Side-chain requirements for a nanobody against the helical face of ABC1519

A helical surface that mixes glutamines with hydrophobic side chains poses a double problem: a binder must cover the nonpolar patches while leaving the neighbouring amides with hydrogen-bond partners. The UPF0342 protein ABC1519 from Shouchella clausii presented such a site. All structures and binding effects described here were computed, not measured.

Target sequence: MSNAYDKAHELKEALAETQEFKSLYDLHRQIDADDIAKKMLENFRKLQLDLQQKQMQGVQISEEEAQQAQQQFELVSQHELISKLMDAEQRLSVIITDLNKIITEPLERIYGEPPQEQ

Starting nanobody: EVQLVESGGGLVQPGGSLRLSCAASGFTIRTDIMSWVRQAPGKGLEWIGRIDLAGRTDYNPSLKSLVTISRDNSKNTLYLQMNSLRAEDTATYYCAKDSAFAFGGEIIAGVFGYWGQGTTVTVSS

Predicted complex (target, then binder):
């Protein structure tokens, strides 16, 4: 009977061979080589993390903060490389989520669906 | 074209309950992180919570006991159940599509992508 860890390593290798992963990897390399795109992405990621922190702390954000965040989102959404990166991240996230469901399906049969809160 | 249409708002008495709906089109809600956000008159934006691709929810700690987020992927619709409503819950409620993703459990903000025009809830005696 196969070892679960051996199968997990096979899954890791299969994931690395998906077009979704390869696209993400290549887009990151192209963005890292473009100073303007790199800075735009870095600024947007920093904004995302700052807002995530406020959300989890229950802190309201001002209308000015919201407007600035929307402007940054529109900027990155119009950038050819960054918008493709975000699309690739979306597709890969779906794959990762589906794989996690497959892996945890036996536990759901014992305990039911995961709790809504952590 | 991404569209989000909130509904179910209205006048409710303190202590009452209300369920808001968010009908999504132009994308599939299963593939995105979806959030609820509210804005009381003259106040900033307050994040209520989200539901991720796996169906897991996270909530603003101050609202956690009062709200429940759910979705119906077959109807492409997001829901917000609110209980024990108070006057301070009077606000315009928005659903939002996160263009974000999560790797390694990192939570990504969704307030500033695509969101609807809102539905107004008034809690008054």
């Amino acid at each position: 009977m196969s070892n679960a860890y051996d199968k997990a390593h096979e899954l890791k290798e299969a994931l690395a061979e998906t077009q979704e992963f390869k696209s993400l990897y290549d887009l990151h390399r192209q963005i890292d080589a473009d100073d303007i795109a790199k800075k735009m992405l870095e600024n947007f990621r920093k904004l995302q993390l700052d807002l995530q922190q406020k959300q989890m702390q229950g802190v309201q954000i001002s209308e000015e903060e919201a407007q600035q965040a929307q402007q940054q989102f529109e900027l990155v959404s119009q950038h050819e490389l960054i918008s493709k990166l975000m699309d690739a991240e979306q597709r890969l996230s779906v794959i990762i989520t589906d794989l996690n469901k497959i892996i945890t399906e036996p536990l759901e049969r014992i305990y039911g669906e995961p709790p809504q809160e952590q | 074209e991404v569209q989000l249409v909130e509904s179910g708002g209205g006048l409710v008495q303190p202590g009452g309950s209300l369920r808001l709906s968010c009908a999504a089109s132009g994308f599939t809600i299963r593939t995105d992180i979806m959030s609820w956000v509210r804005q009381a008159p003259g106040k900033g934006l307050e994040w209520i919570g989200r539901i991720d691709l796996a169906g897991r929810t996270d909530y603003n700690p101050s609202l956690k006991s009062l709200v429940t987020i759910s979705r119906d992927n077959s109807k492409n619709t997001l829901y917000l159940q609110m209980n024990s409503l108070r006057a301070e819950d009077t606000a315009t409620y928005y659903c939002a599509k996160d263009s974000a993703f999560a790797f390694g459990g990192e939570i990504i903000a969704g307030v500033f992508g695509y969101w609807g025009q809102g539905t107004t809830v008034t809690v008054s005696s």

Numbering runs sequentially along each chain, not by an antibody scheme, and residues are the binder's unless assigned to the target. Initially, CDR1 and CDR2 met the target helix spanning Q90 to D98, the framework lay against target Q55 to E63, and CDR3 reached across several helices. Each mutant was built on the template, the best design up to that point.

1. The edit A102→L enlarged a CDR3 residue that only grazed target S93. This mutant was expected to be a stronger binder and became the template. Leucine rested against target L92 and I96, suggesting that it buried a hydrophobic patch beyond alanine's reach.

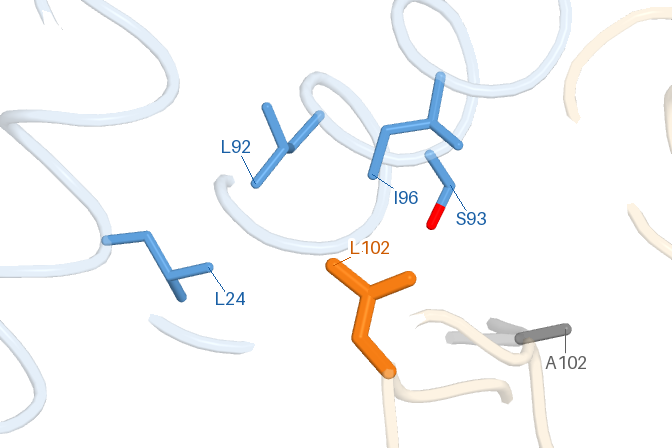
A102→L near target L92, S93 and I96, with the old binder overlaid on the new pose (old side chain gray, new orange, target blue). Only one of the repeated predictions is pictured each time, with dashes for its possible hydrogen bonds; the text goes by what most predictions agree on, which may be fewer bonds.

2. In CDR1, D32→N neutralized a residue that now lay at the fringe of target Q90. Predicted binding was essentially unchanged, and the template was kept. Asparagine made equally little contact, so the charge probably mattered little.

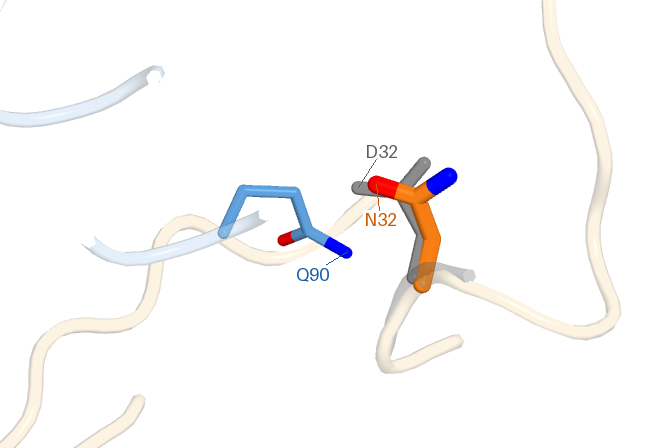
D32→N beside target Q90.

3. T31→D, S99→A and F103→R were combined. T31 had touched target Q90 and V94, S99 had met target F44, Q48 and F73, and F103 lacked a steady partner. A slightly stronger binder was expected, and all three edits were carried forward. D31 and A99 preserved those contacts, while R103 reached target L49. Alanine may have suited its aromatic neighbours, although its contribution was not isolated.

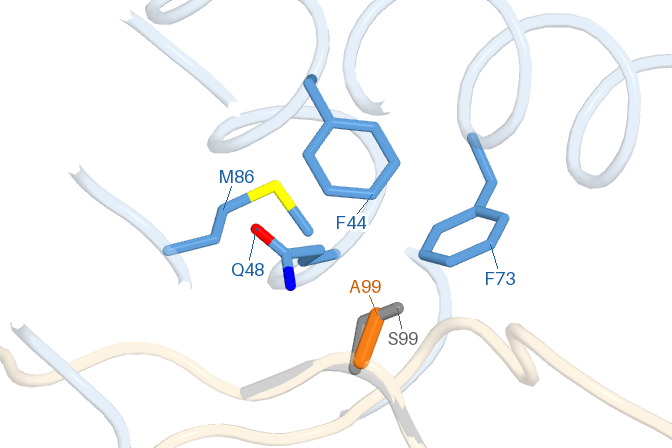
S99→A among target F44, Q48, F73 and M86.

4. D58→V altered a CDR2 contact with target M56, and G113→L replaced a CDR3 glycine whose backbone hydrogen-bonded to target Q70. The mutant was expected to be a far weaker binder. Valine retained its contact, whereas leucine exchanged the bond for packing against target F73. Its bulk may have displaced the loop, but either edit could have been responsible.

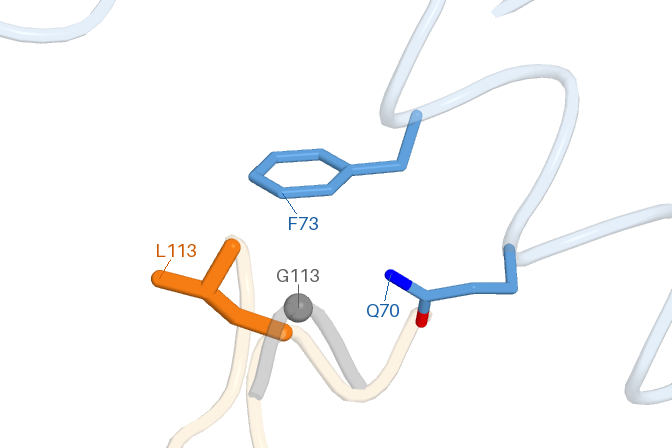
G113→L beside target Q70 and F73.

5. I33→F changed a CDR1 residue with no steady contact, while G113→A replaced the same glycine bonded to target Q70. Expected to be a slightly stronger binder, this mutant became the template. F33 remained unengaged, and A113 traded the bond for contact with target F73. A methyl group plausibly fitted that ring without crowding, though F33 could have acted indirectly.

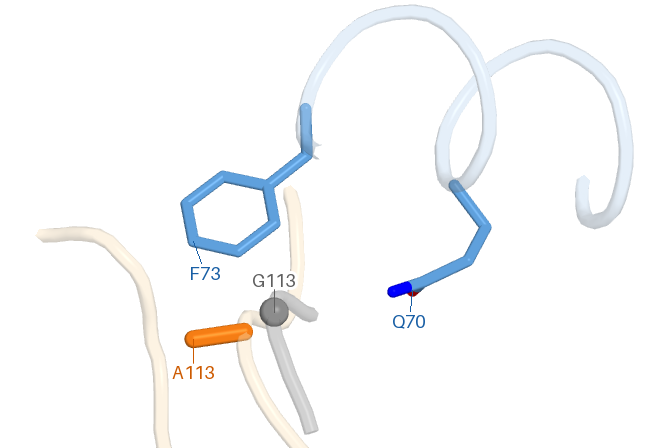
G113→A beside target Q70 and F73.

6. R30→S, I108→V and V111→I altered, respectively, a CDR1 salt bridge to target D98, CDR3 packing against target Q48 and L49, and a CDR3 residue nestled among target F44, L47, Q48 and F73. A weaker binder was expected. S30 had no partner and V108 lost target L49, while I111 added target L51 and A69. The extra packing apparently failed to offset the losses.

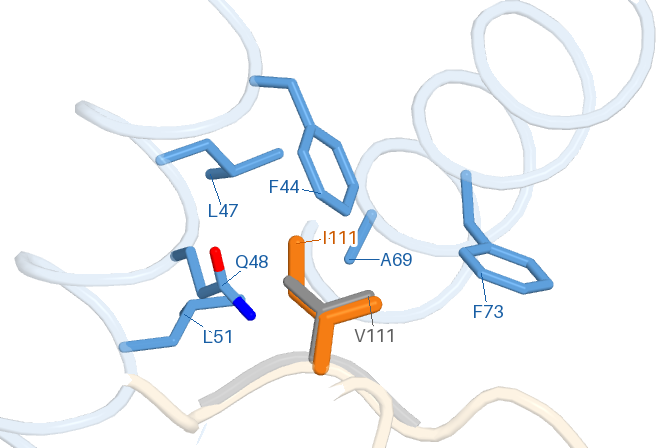
V111→I among target F44, L47, L51, A69 and F73.

7. Within CDR3, F101→L accompanied A109→T and G110→N. F101 had lain against target R45 and E89, and the other two had bonded through their backbones to target Q52 and Q55, respectively. The result was expected to be a far weaker binder. The pose shifted: L101 left target E89, T109 kept its bond, and N110 engaged target Q55 through its side chain. Replacing glycine may have distorted the loop.

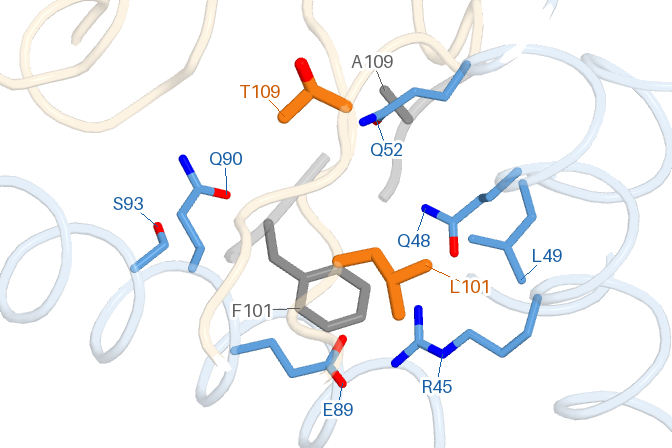
F101→L and A109→T near target R45, Q48, Q52 and E89.

8. F101→N, L102→S and I108→S made three hydrophobic residues polar. In order, they had covered target R45 and E89, S93 and I96, and Q48 and L49. The mutant was expected to bind about as well as the template, which stayed. N101 hydrogen-bonded to both former partners, and the serines made backbone bonds to target S93 and Q48. Polar contacts perhaps compensated for lost packing.

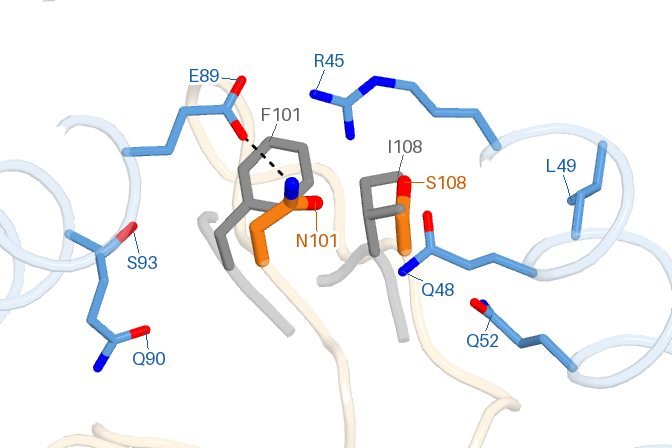
F101→N and I108→S near target R45, Q48, L49 and E89.

9. D31→N, I108→G and A109→S changed the residues contacting target Q90 and V94, Q48 and L49, and Q52, respectively. This combination was expected to be a weaker binder. N31 and S109 preserved their contacts, but G108 merely brushed target Q52. Lost packing or added flexibility at 108 was a plausible cause.

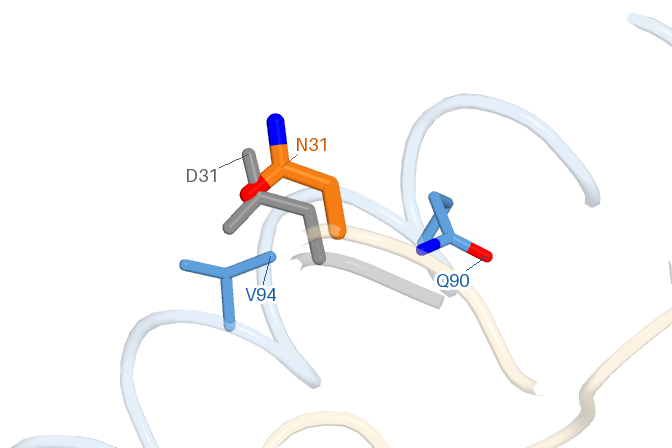
D31→N beside target Q90 and V94.

10. D31→I, at the contact with target Q90 and V94, was paired with G110→N, at the backbone bond to target Q55. The prediction was for a far weaker binder. The nanobody adopted a different pose, with I31 against target L51, I61 and A66 and N110 disengaged. Asparagine at 110 had now twice accompanied an altered pose, suggesting a poor fit.

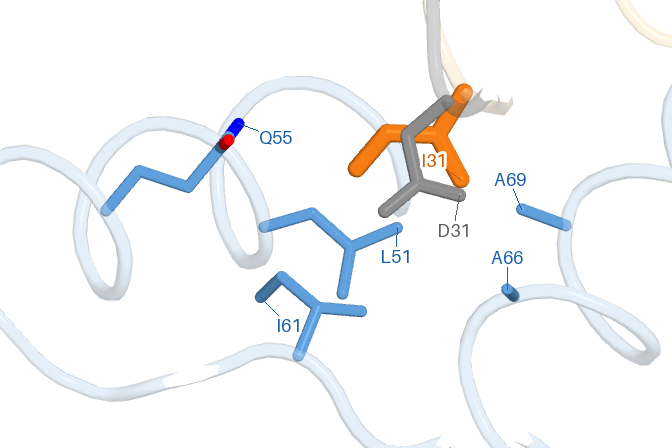
D31→I near target L51, I61 and A66, with the old binder overlaid on the new pose.

11. R30→H, A99→Y and A109→S affected the salt bridge to target D98, contacts with target Q48 and F73, and the bond to target Q52. Little change in binding was expected, and the template stood. H30 found no partner and S109 kept its bond, while Y99 extended to target F44, M86 and Q90 and hydrogen-bonded to target E89. Tyrosine's gains may have balanced the loss of arginine.

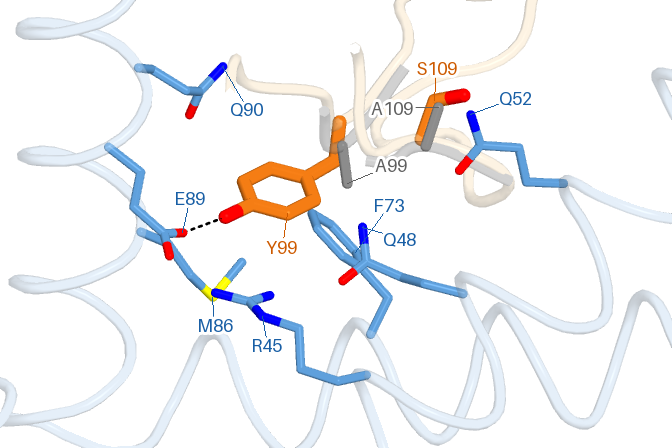
A99→Y and A109→S near target Q52, F73, M86 and E89.

12. R30→S and I108→V again altered the contacts with target D98, Q48 and L49, this time leaving V111 intact. The pair was expected to give a far weaker binder. S30 was unengaged, V108 retained only target Q48, and D31 lost target Q90 and V94, suggesting a loosened CDR1. Comparison with mutant 6 implied that I111 had softened the penalty there.

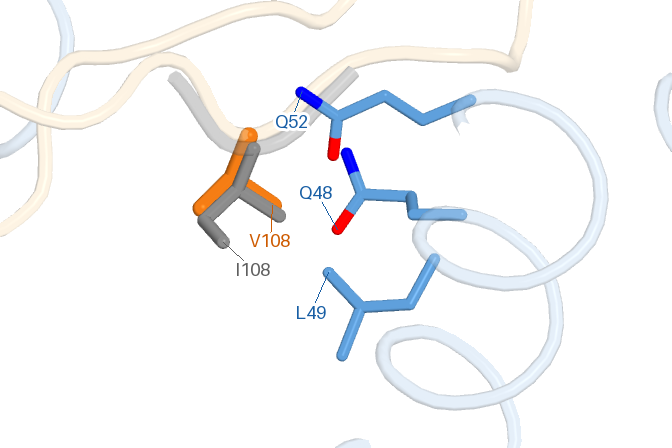
I108→V near target Q48, L49 and Q52.

13. L53→Y enlarged a CDR2 residue lying on target S93, V94 and T97, and A113→K lengthened the one against target F73. The mutant was expected to be a weaker binder. Both kept their partners, and K113 added bonds to target Q70 and Q90, but CDR1 lost contacts with target V94 and D98. Either larger side chain might have nudged that loop away.

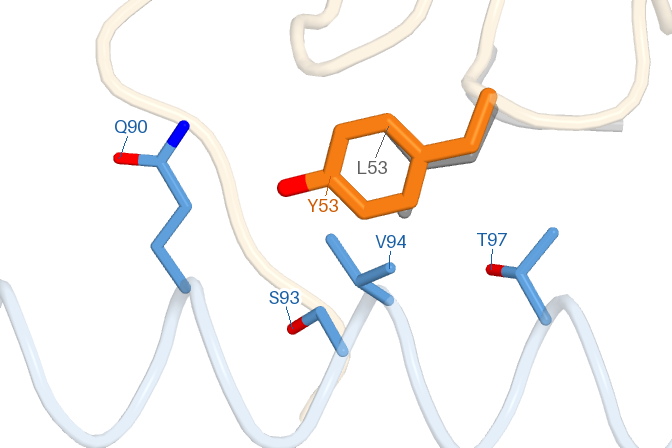
L53→Y against target S93, V94 and T97.

14. I108→V alone trimmed the residue covering target Q48 and L49. It was expected to be neither a stronger nor a weaker binder and was not retained. Valine again lost target L49, apparently at little cost, which pointed to R30→S, alone or in combination, as the liability in mutants 6 and 12.

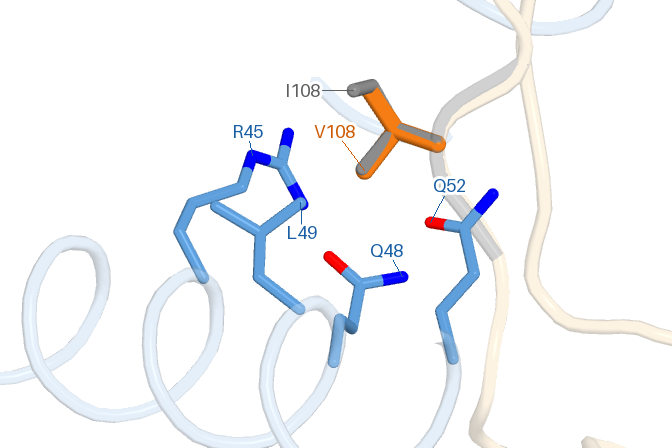
I108→V near target R45, Q48, L49 and Q52.

15. D31→Y and G110→S enlarged the residues facing target Q90 and V94 and target Q55, respectively. The expectation was a weaker binder. Both preserved their contacts, and serine added target Q48, L51 and Q52, while the R30 salt bridge disappeared. The local contacts did not explain the decline.

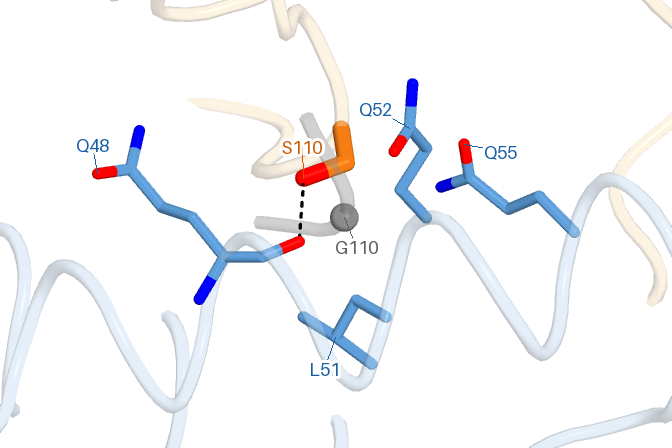
G110→S among target Q48, L51, Q52 and Q55.

16. In CDR2, L53→Q replaced the leucine on target S93, V94 and T97, and G55→Q a glycine that skimmed target Q116. Comparable binding was predicted, leaving the template in place. Q53 kept the packing and hydrogen-bonded to target T97, while the other glutamine found no partner. The R30 salt bridge was lost here too, so that bridge alone seemed not to decide outcomes.

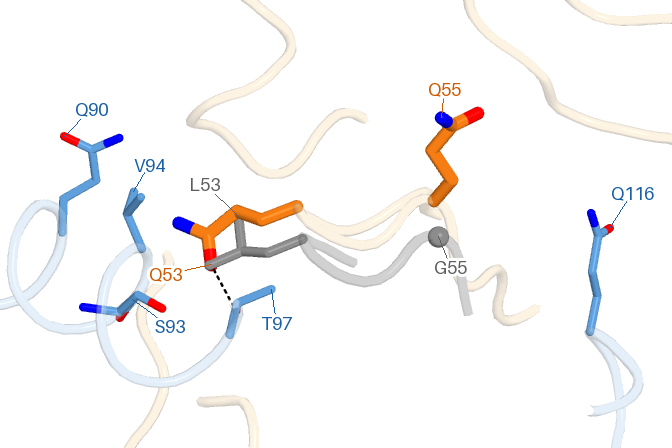
L53→Q and G55→Q with target S93, V94, T97 and Q116.

17. I107→Q, A109→Y and G110→Y changed a CDR3 stretch whose backbone bonded to target Q52 and Q55. A far weaker binder was expected. In a shifted pose, Y109 stayed with target Q52, but Q107 moved to target S93 and T97, and Y110 to target F44, R45, Q48 and M86. The original arrangement probably had no room for a ring at 110.

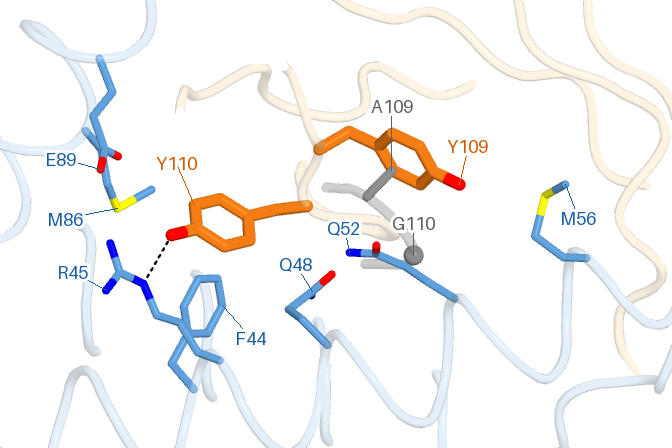
G110→Y and A109→Y near target F44, Q48 and Q52, with the old binder overlaid on the new pose.

18. R50→Q in CDR2 and G110→M replaced two hydrogen-bond partners of target Q55, while I108→L reshaped the contact with target Q48 and L49. This mutant was expected to be a far weaker binder. The pose shifted, Q50 and L108 made only marginal contact, and M110 lodged among target F44, Q48, L51 and F73. That burial apparently could not repay the lost bonds and packing.

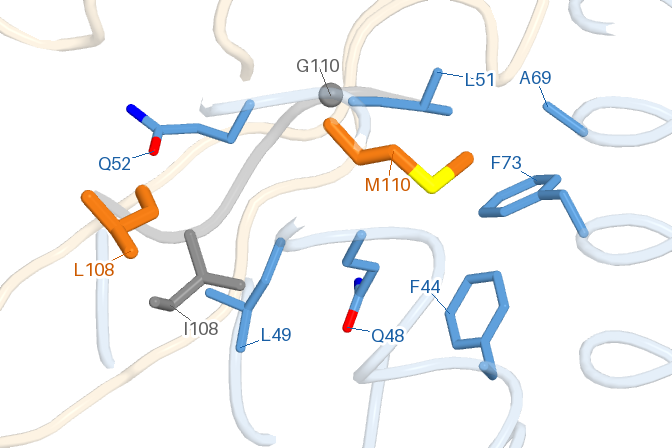
G110→M and I108→L near target F44, L49, L51 and F73, with the old binder overlaid on the new pose.

The best design was mutant 5, carrying T31→D, I33→F, S99→A, A102→L, F103→R and G113→A. Its interface was modelled with confidence, and it was expected to be a far stronger binder than the starting nanobody.

Final sequence: EVQLVESGGGLVQPGGSLRLSCAASGFTIRDDFMSWVRQAPGKGLEWIGRIDLAGRTDYNPSLKSLVTISRDNSKNTLYLQMNSLRAEDTATYYCAKDAAFLRGGEIIAGVFAYWGQGTTVTVSS

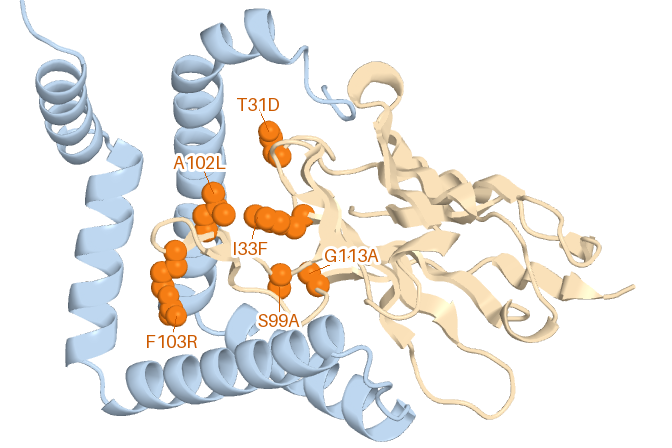
The final complex, with the target pale blue, the binder pale orange and side chains that differ from the start as orange spheres.

Overall, the predictions favored a CDR3 that combined backbone hydrogen bonds to target glutamines with compact hydrophobic packing. The backbones of A99, I107, A109 and G110 engaged target Q48, Q52 and Q55, while V111 covered target F44, L47 and F73. Leucine at 102, reaching target I96, was the only gain isolated by a single edit, and a small residue appeared best at 113. Outside CDR3, the predictions favored arginine at 30 opposite target D98, with D31 and L53 along the same helix, R50 bonded to target Q55, and framework residues 44 to 47 against target Q55 to I61.

Hydrogen-bonding replacements at 53, 101, 102 and 108 were tolerated in combination but brought no predicted gain. The changes to avoid were serine at 30, glycine at 108, long side chains at 113 and, above all, any replacement of G110. None was tested alone, but every mutant lacking that glycine was expected to be a weaker binder, even when it made new contacts.